# Mutating a minibinder against a DUF2199 domain-containing protein

The target was a DUF2199 domain-containing protein from a viral metagenome.

Target sequence: MKTCSKCGHQFFECTADTFDSVNFTVTIYDDGSINSEESGKEYVGETEWHGNVICWECGVNFDLETWEEIARGEEISPYTVLLLYPDYIADEFGKETYLAHVMAANSAQAIEKAQQAVLLANPDWDDVDPEDFHVLLTVRGHLSDLTPDRR

Starting minibinder: MRFEVHGGTVVFDPEPDDEPLLARFLRAVRSLARGVDPDAVDYAEAREIYIDLEAEAIAEGFDPELRRALEERFERVARLASR

Computed backbone of the complex, before any changes:
């Protein structure tokens, strides 16, 4: 069981984004205007954790994924990272990219997490260096029109 | 669109209005890298955005080696699209 490295407390606060399907009751008028009222809601997506966990007792911040202490004033932020396969992978499997949505304290960490993610998604690969995946773009935020790669 | 330089890495920080176009850019790059969609429409738009971002990065005075590396990455994607 993880505990706060400062005070030993067992409980932490974490926030997340969730996705819902929402039902509306609508009235459509002859002029084309619409009156709507929410009538139901169902959770349908995956939870996107913000990546900060805060000790309830002492307020120290930790990175949810690495469990390393985050300096006060730093925030875990969403990043989109697009990687290009190194030639030796691309020659065997085609010219491919890997798009990742990660939560990180800074762009360097975001890149490292994305490079680790592509290897975790492809456990059958031997002798593949995560640093060989070239960073094409790093973007602040999770771009909503892009589905991150799973494999 | 804004960008930041952190440890020699250029990070793009889009405003909400920029997000759809940047998403189209990334989608076009993914398609070109795989050779699935050689249609140049999204590529031409993505190229214009990249040139504008490069010009802003030069104005910010970021590391010339990083600038050269960004240009190389874009050229690498373009060469993959030509196969």
């Amino acid at each position: 069981m993880k505990t706060c490295s400062k005070c030993g407390h067992q409980f932490f606060e974490c926030t997340a984004d969730t996705f819902d399907s929402v039902n509306f009751t609508v009235t459509i008028y002859d002029d084309g205007s619409i009156n709507s009222e929410e009538s139901g809601k169902e959770y349908v997506g995956e939870t996107e954790w913000h990546g900060n966990v805060i000790c309830w007792e002492c307020g120290v911040n930790f990175d949810l994924e690495t469990w390393e202490e985050i300096a006060r004033g730093e925030e875990i932020s969403p990043y989109t990272v697009l990687l290009l396969y190194p030639d030796y992978i691309a020659d065997e499997f085609g010219k491919e990219t890997y798009l990742a949505h990660v939560m990180a304290a800074n762009s360097a960490q975001a890149i490292e997490k994305a490079q680790q993610a592509v290897l975790l998604a492809n456990p059958d690969w031997d002798d593949v260096d995560p640093e060989d995946f070239h960073v094409l773009l790093t973007v602040r935020g999770h771009l909503s029109d892009l589905t991150p790669d799973r494999r | 669109m804004r960008f930041e330089v952190h440890g020699g890495t250029v990070v793009f920080d889009p405003e909400p209005d920029d997000e759809p176009l940047l998403a189209r850019f990334l989608r076009a790059v993914r398609s070109l890298a795989r050779g699935v969609d050689p249609d140049a429409v999204d590529y031409a738009e993505a190229r214009e955005i990249y040139i504008d971002l490069e010009a802003e990065a030069i104005a910010e005075g970021f590391d010339p080696e990083l600038r050269r590396a960004l240009e190389e990455r874009f050229e690498r994607v373009a060469r993959l699209a030509s196969r």

All structures and binding effects described here were computed, and none was measured.

## 1. Phe12Asp

Phe12, on the binder's second strand, lay against target Leu137 and Val139 while its backbone hydrogen-bonded to Thr138 and Arg140. Replacing it with aspartate was predicted to weaken binding, and the starting design remained the running best.

The variant could not be placed reliably on the target. Aspartate can make the same backbone bonds, so the likely problem was exchanging a large nonpolar ring for a charge beside hydrophobic side chains.

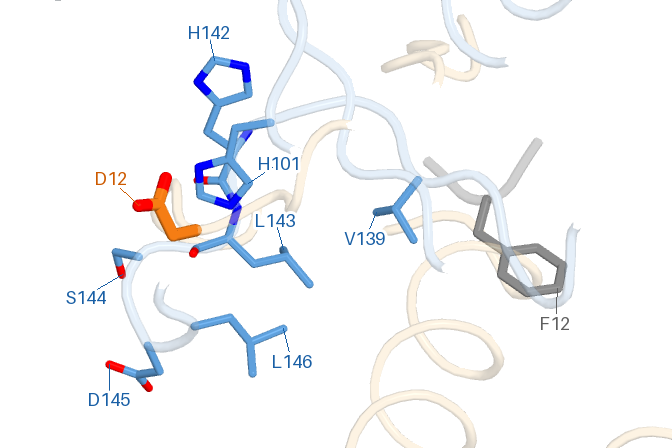
Phe12Asp overlaid on the earlier pose near target Val139, Leu143 and Leu146, with the old side chain gray, the new one orange and target residues blue. Only one of the repeated predictions is pictured each time, with dashes for its possible hydrogen bonds; some don't hold up in repeat predictions, and the text doesn't count them.

## 2. Glu4Asp and Val11Ala

Both mutations shortened binder strand residues: Glu4 grazed target Arg140, and Val11 rested against target Ser107 and Thr138. The pair was predicted to weaken binding and was dropped.

No dependable pose emerged. Alanine covers less surface than valine and favors strands less, a plausible cost, although the two mutations were not separated.

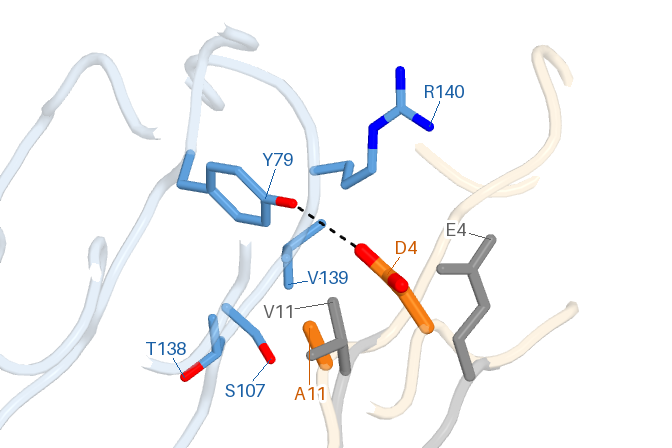
Val11Ala and Glu4Asp with target Ser107, Thr138 and Arg140.

## 3. Leu22Tyr and Arg30Phe

In the binder's first helix, Leu22 touched target Val139. Arg30 lay across target Leu82 and Leu99, hydrogen-bonded to the Thr147 backbone and formed a salt bridge with Asp149. Making both aromatic was predicted to weaken binding, so the starting design stayed.

The binding mode was again uncertain. Phenylalanine cannot reproduce arginine's polar contacts, and tyrosine may have been too bulky; either could have been responsible.

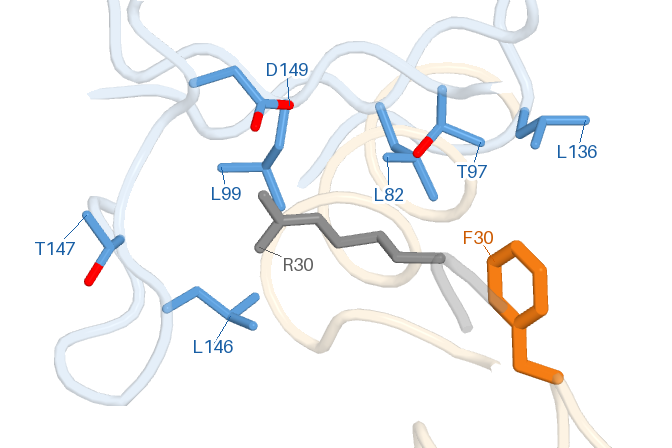
Arg30Phe overlaid on the earlier pose near target Leu82, Leu99, Thr147 and Asp149.

## 4. Arg27Glu

This mutation reversed a charge on the first helix, where binder Arg27 only brushed target Asp145 and Leu146. Predicted binding was essentially unchanged, and the variant was not kept.

Glu27 met target Leu146 and Thr147 in a shifted pose. Binder Arg30 swapped its salt bridge from target Asp149 to Asp145 and lost its bond to Thr147, so gains and losses may have cancelled.

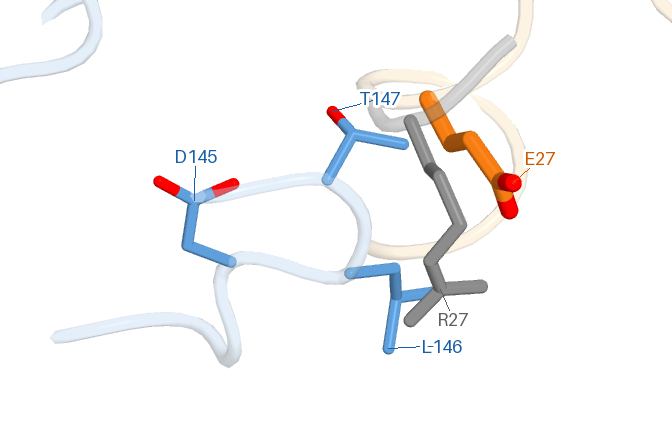
Arg27Glu with target Asp145, Leu146 and Thr147.

## 5. Ala23Glu

One helical turn earlier, binder Ala23 touched only target Leu146. Glutamate here was predicted to strengthen binding, and the variant became the running best.

The longer side chain kept that contact, reached target Leu143 and Asp145, and hydrogen-bonded to the Asp145 backbone. This broader hold on the target loop apparently outweighed bringing two negative charges close together.

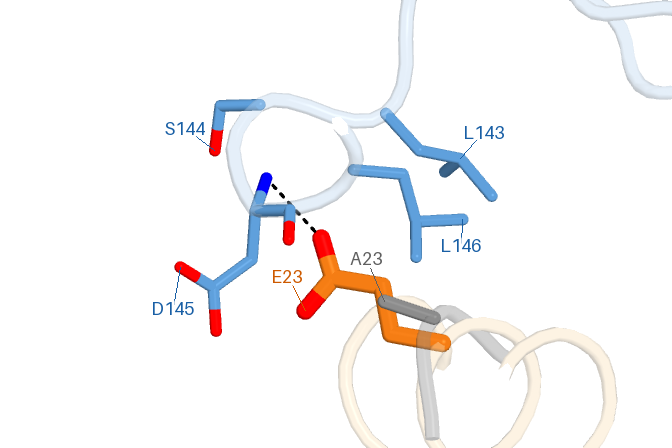
Ala23Glu with target Leu143, Ser144, Asp145 and Leu146.

## 6. Asp13Glu and Ala33Leu

Binder Asp13, on the second strand, lay against target Arg140, while Ala33 of the first helix met target Glu96 and Thr97. Enlarging both was predicted to weaken binding relative to the running best, and neither mutation was retained.

The complex was too uncertain to assign contacts. Leucine may have needed more room than position 33 offered, but the longer acid could also have contributed.

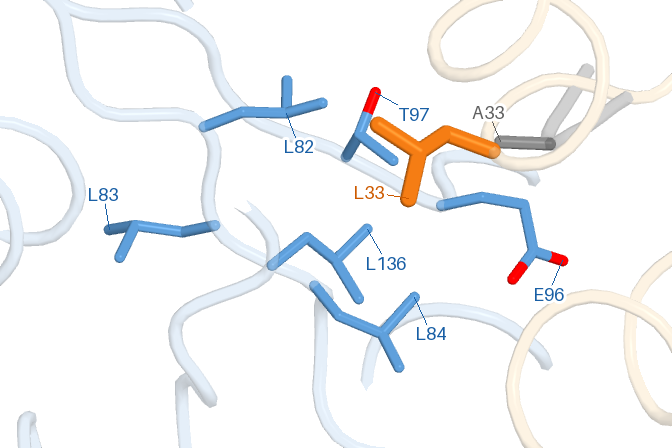
Ala33Leu overlaid on the earlier pose near target Leu84, Glu96, Thr97 and Leu136.

## 7. Arg76Phe

From the binder's third helix, Arg76 reached target Leu84, His134 and Leu136. Phenylalanine in its place was predicted to strengthen binding substantially, giving a new running best.

The ring touched the same residues, so the gain probably came from chemistry: a largely hydrophobic patch now faced a nonpolar ring instead of a charged group that is costly to strip of water. Binder Val29 and Leu80 also gained contact with target Leu136, while Ala33 drew away from target Glu96 and Thr97.

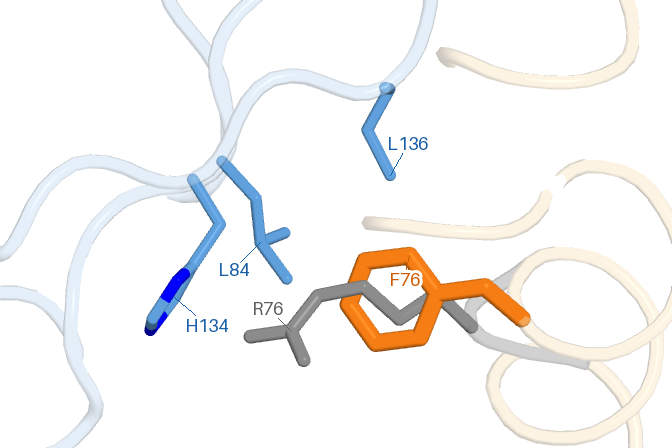
Arg76Phe with target Leu84, His134 and Leu136.

## 8. Thr9Leu and Val29Leu

Binder Thr9, on the second strand, skimmed target Ile111 and Thr138. Val29, in the first helix, sat against target Leu82, Leu136 and Leu137. Leucine at both positions was predicted to strengthen binding, and both mutations were carried forward.

Leu9 found target Val135, and Leu29 contacted target Leu82 and Leu137. Binder Leu22 also reached target Leu143, although Glu23 let go of target Asp145. Better hydrophobic fit and leucine's preference for helices might explain the gain, which cannot be assigned to either mutation alone.

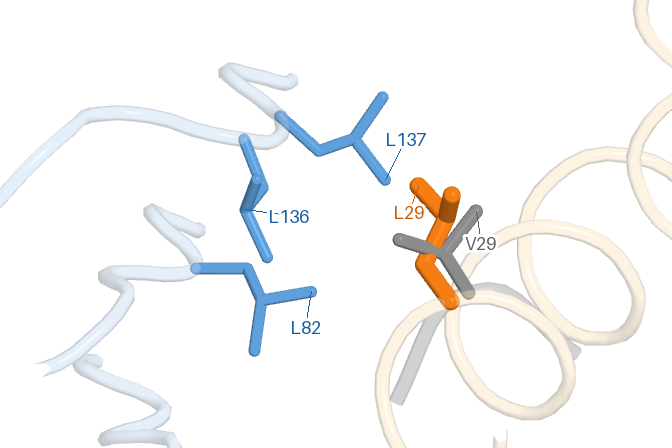
Val29Leu with target Leu82, Leu136 and Leu137.

## 9. Asp13Glu and Ala33Val

Binder Asp13 still adjoined target Arg140, while Ala33 now made only glancing contact with target Leu84, Lys95, Thr97 and Leu136. This combination was predicted to weaken binding sharply and was discarded.

Locally it looked attractive: Glu13 formed a salt bridge with target Arg140, and Val33 settled against target Leu84 and Thr97. However, binder Leu22 and Leu26 both lost target Leu143. Extra bulk at position 33 may have displaced the helix, though this variant did not isolate that effect.

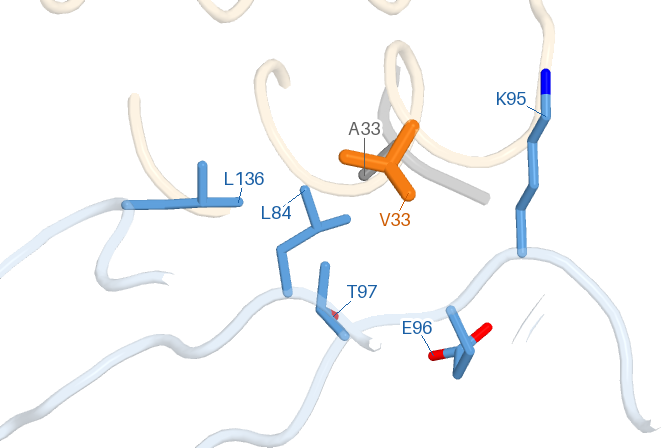
Ala33Val with target Leu84, Thr97 and Leu136.

## 10. Phe76His

Binder Phe76 covered target Leu84, His134 and Leu136. Substituting histidine was predicted to weaken binding, so phenylalanine stayed.

His76 retained only target Leu136. Elsewhere, binder Glu23 regained its bond to the target's Asp145 backbone and Leu22 lost target Leu143. Taken with the arginine result, this suggested that the patch favored a sizeable nonpolar side chain, which a smaller, polar ring could not replace.

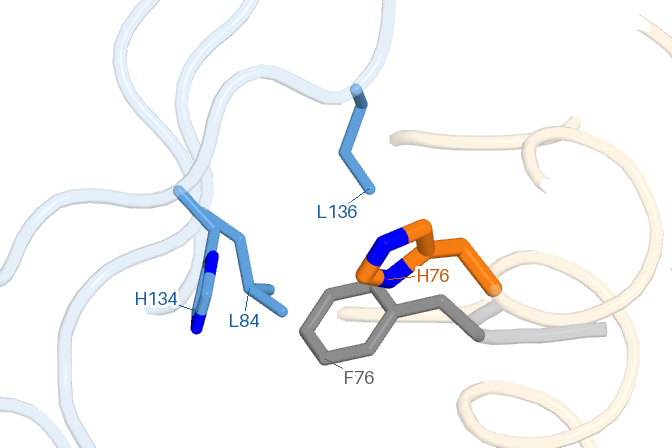
Phe76His with target Leu84, His134 and Leu136.

## 11. Pro14Ser and Leu29Val

Pro14, in the loop after the binder's second strand, leaned on target Val139, and Leu29 met target Leu82 and Leu137. Changing both was predicted to weaken binding markedly, leaving the running best in place.

Ser14 hydrogen-bonded to the target's Arg140 backbone, but neither it nor binder Leu22 touched target Val139. Val29 reached only target Leu136. The new polar contacts apparently did not repay the lost hydrophobic ones, and removing proline may also have loosened the loop.

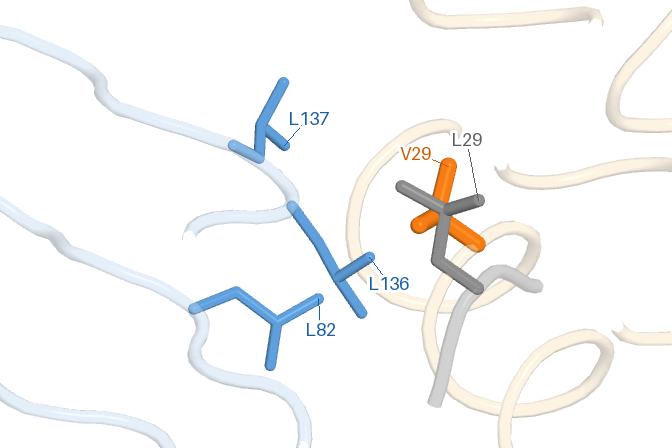
Leu29Val with target Leu82, Leu136 and Leu137.

## 12. His6Leu and Glu19Met

His6, on the binder's first strand, touched target Ala108, and Glu19, in the first helix, touched target Leu143. Together these mutations were predicted to strengthen binding, and the variant took over as the running best.

Leu6 spanned target Ser107 and Ala108, Met19 kept target Leu143, and binder Glu4 gained a hydrogen bond to target Ser107. Each mutation gave a nonpolar target residue a nonpolar partner, a likely benefit, though their separate contributions were unknown.

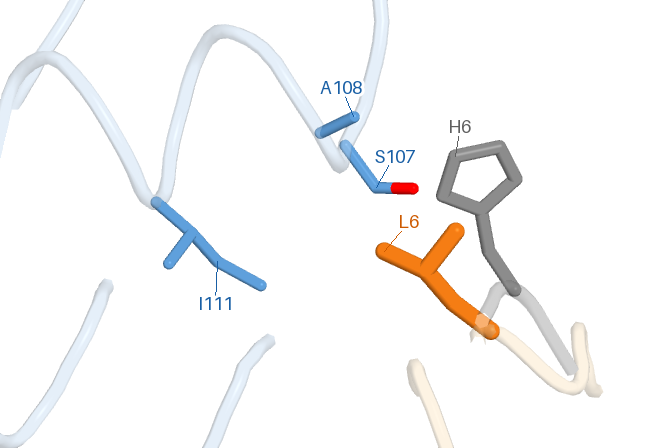
His6Leu with target Ser107, Ala108 and Ile111.

## 13. Pro14Gly and Arg30Ile

Binder Pro14 rested on target Val139. Arg30 by now touched target Leu82, hydrogen-bonded to Thr97 and formed a salt bridge with Asp145. The double mutation was predicted to weaken binding greatly and was not adopted.

Gly14 made no lasting target contact, and Ile30 lay among target Leu99, Leu137 and Leu143. The pose shifted, pulling binder Glu4 and Val11 off target Ser107, and Leu6 off target Ala108. Proline's rigidity and arginine's polar contacts may both have helped hold the earlier orientation.

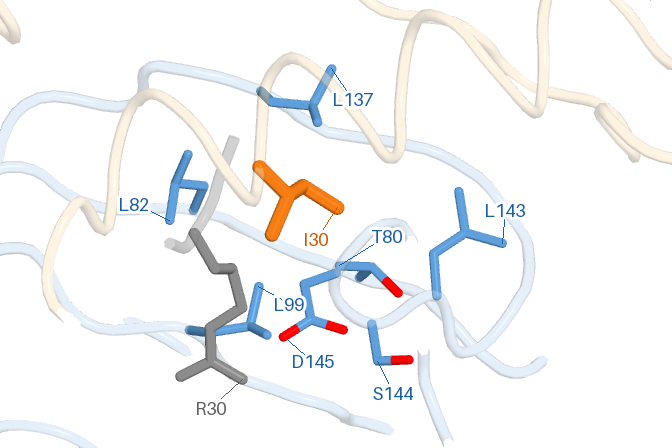
Arg30Ile, with the old binder overlaid on the new pose, near target Leu82, Leu99, Leu137, Leu143 and Asp145.

## 14. Val11Tyr

Binder Val11 sat against target Ser107 and Thr138. With tyrosine there, binding was predicted to weaken, and valine was retained.

Tyr11 kept both partners and added target Ile111. However, binder Leu6 lost target Ser107 and Ala108, and Glu4 lost its hydrogen bond to Ser107. The large ring probably pushed the neighboring binder strand away from the target helix.

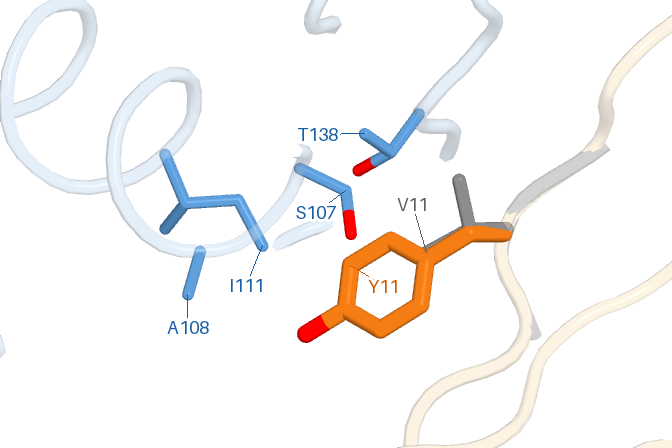
Val11Tyr with target Ser107, Ala108, Ile111 and Thr138.

## 15. Arg27Lys and Val36Ala

Binder Arg27 lay at the fringe of target Ser144, Asp145 and Thr147, while Val36, in a loop, had no persistent target partner. These mutations left predicted binding about the same, and the running best stood.

Lys27 touched target Leu146, and Ala36 remained clear of the interface. As with the earlier glutamate, position 27 seemed tolerant, probably because it was peripheral.

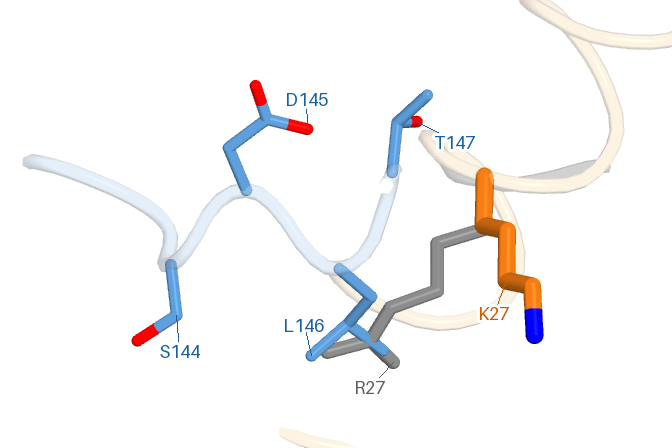
Arg27Lys with target Ser144, Asp145, Leu146 and Thr147.

## 16. Asp13Glu and Ala33Leu

The pair from variant 6 returned on a different background. Binder Asp13 now formed a salt bridge with target Arg140, and Ala33 lightly brushed target Leu84, Lys95, Thr97 and Leu136. The mutations were predicted to weaken binding severely and were dropped.

Glu13 touched target Arg140 without the salt bridge, Leu33 only skimmed target Thr97 and Leu136, and binder Arg34 lost target Glu96. Variant 9 had fared badly even with that salt bridge, which hints at position 33, but the two positions were never changed separately.

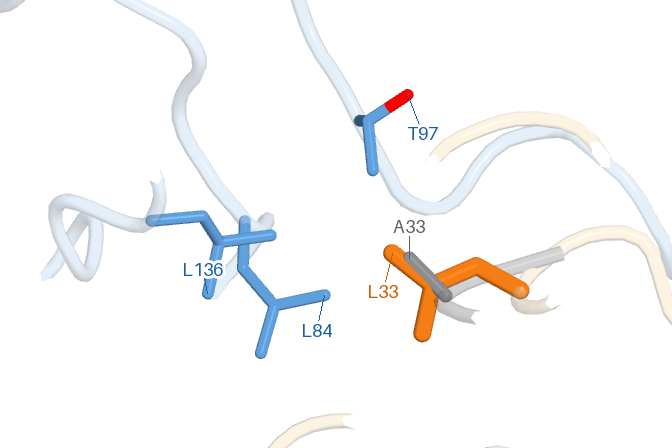
Ala33Leu with target Leu84, Thr97 and Leu136.

## The best design and what the target favors

The best design overall was variant 12, carrying His6Leu, Thr9Leu, Glu19Met, Ala23Glu, Val29Leu and Arg76Phe. It had a confidently modelled interface and was predicted to bind much more strongly than the starting design.

Final sequence: MRFEVLGGLVVFDPEPDDMPLLERFLRALRSLARGVDPDAVDYAEAREIYIDLEAEAIAEGFDPELRRALEERFEFVARLASR

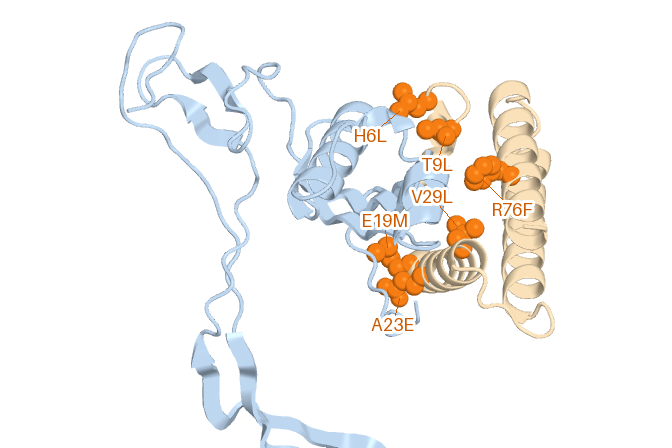
The final complex, with the target pale blue, the binder pale orange and side chains that differ from the start as orange spheres.

The predictions favored a binder strand paired with the target backbone at Thr138 and Arg140, surrounded by nonpolar side chains. Binder Phe12, Pro14, Leu22, Phe25, Leu26 and Leu29 together covered target Leu82, Leu99, Leu137 and Val139. Phenylalanine at binder position 76, facing target Leu84 and Leu136, gave the largest predicted gain from a single mutation. Leucines at binder positions 6 and 9 and methionine at 19 extended the nonpolar surface to target Ala108, Val135 and Leu143, though each arrived with another mutation.

Around the edges, the favored design used polar side chains. Binder Glu23 reached the target loop backbone, finally at Ser144, while binder Asp13, Arg30 and Arg34 paired with target Arg140, Asp145 and Glu96, respectively. Binder position 27 accepted either charge.

The predictions argued against aspartate at binder position 12, arginine or histidine at 76, and a bulky ring at 11, where compact valine suited. Less directly, since the evidence came from paired mutations, they favored keeping Pro14, Arg30, Asp13 and the small Ala33. A new contact was a poor bargain in these models when it dislodged neighboring ones.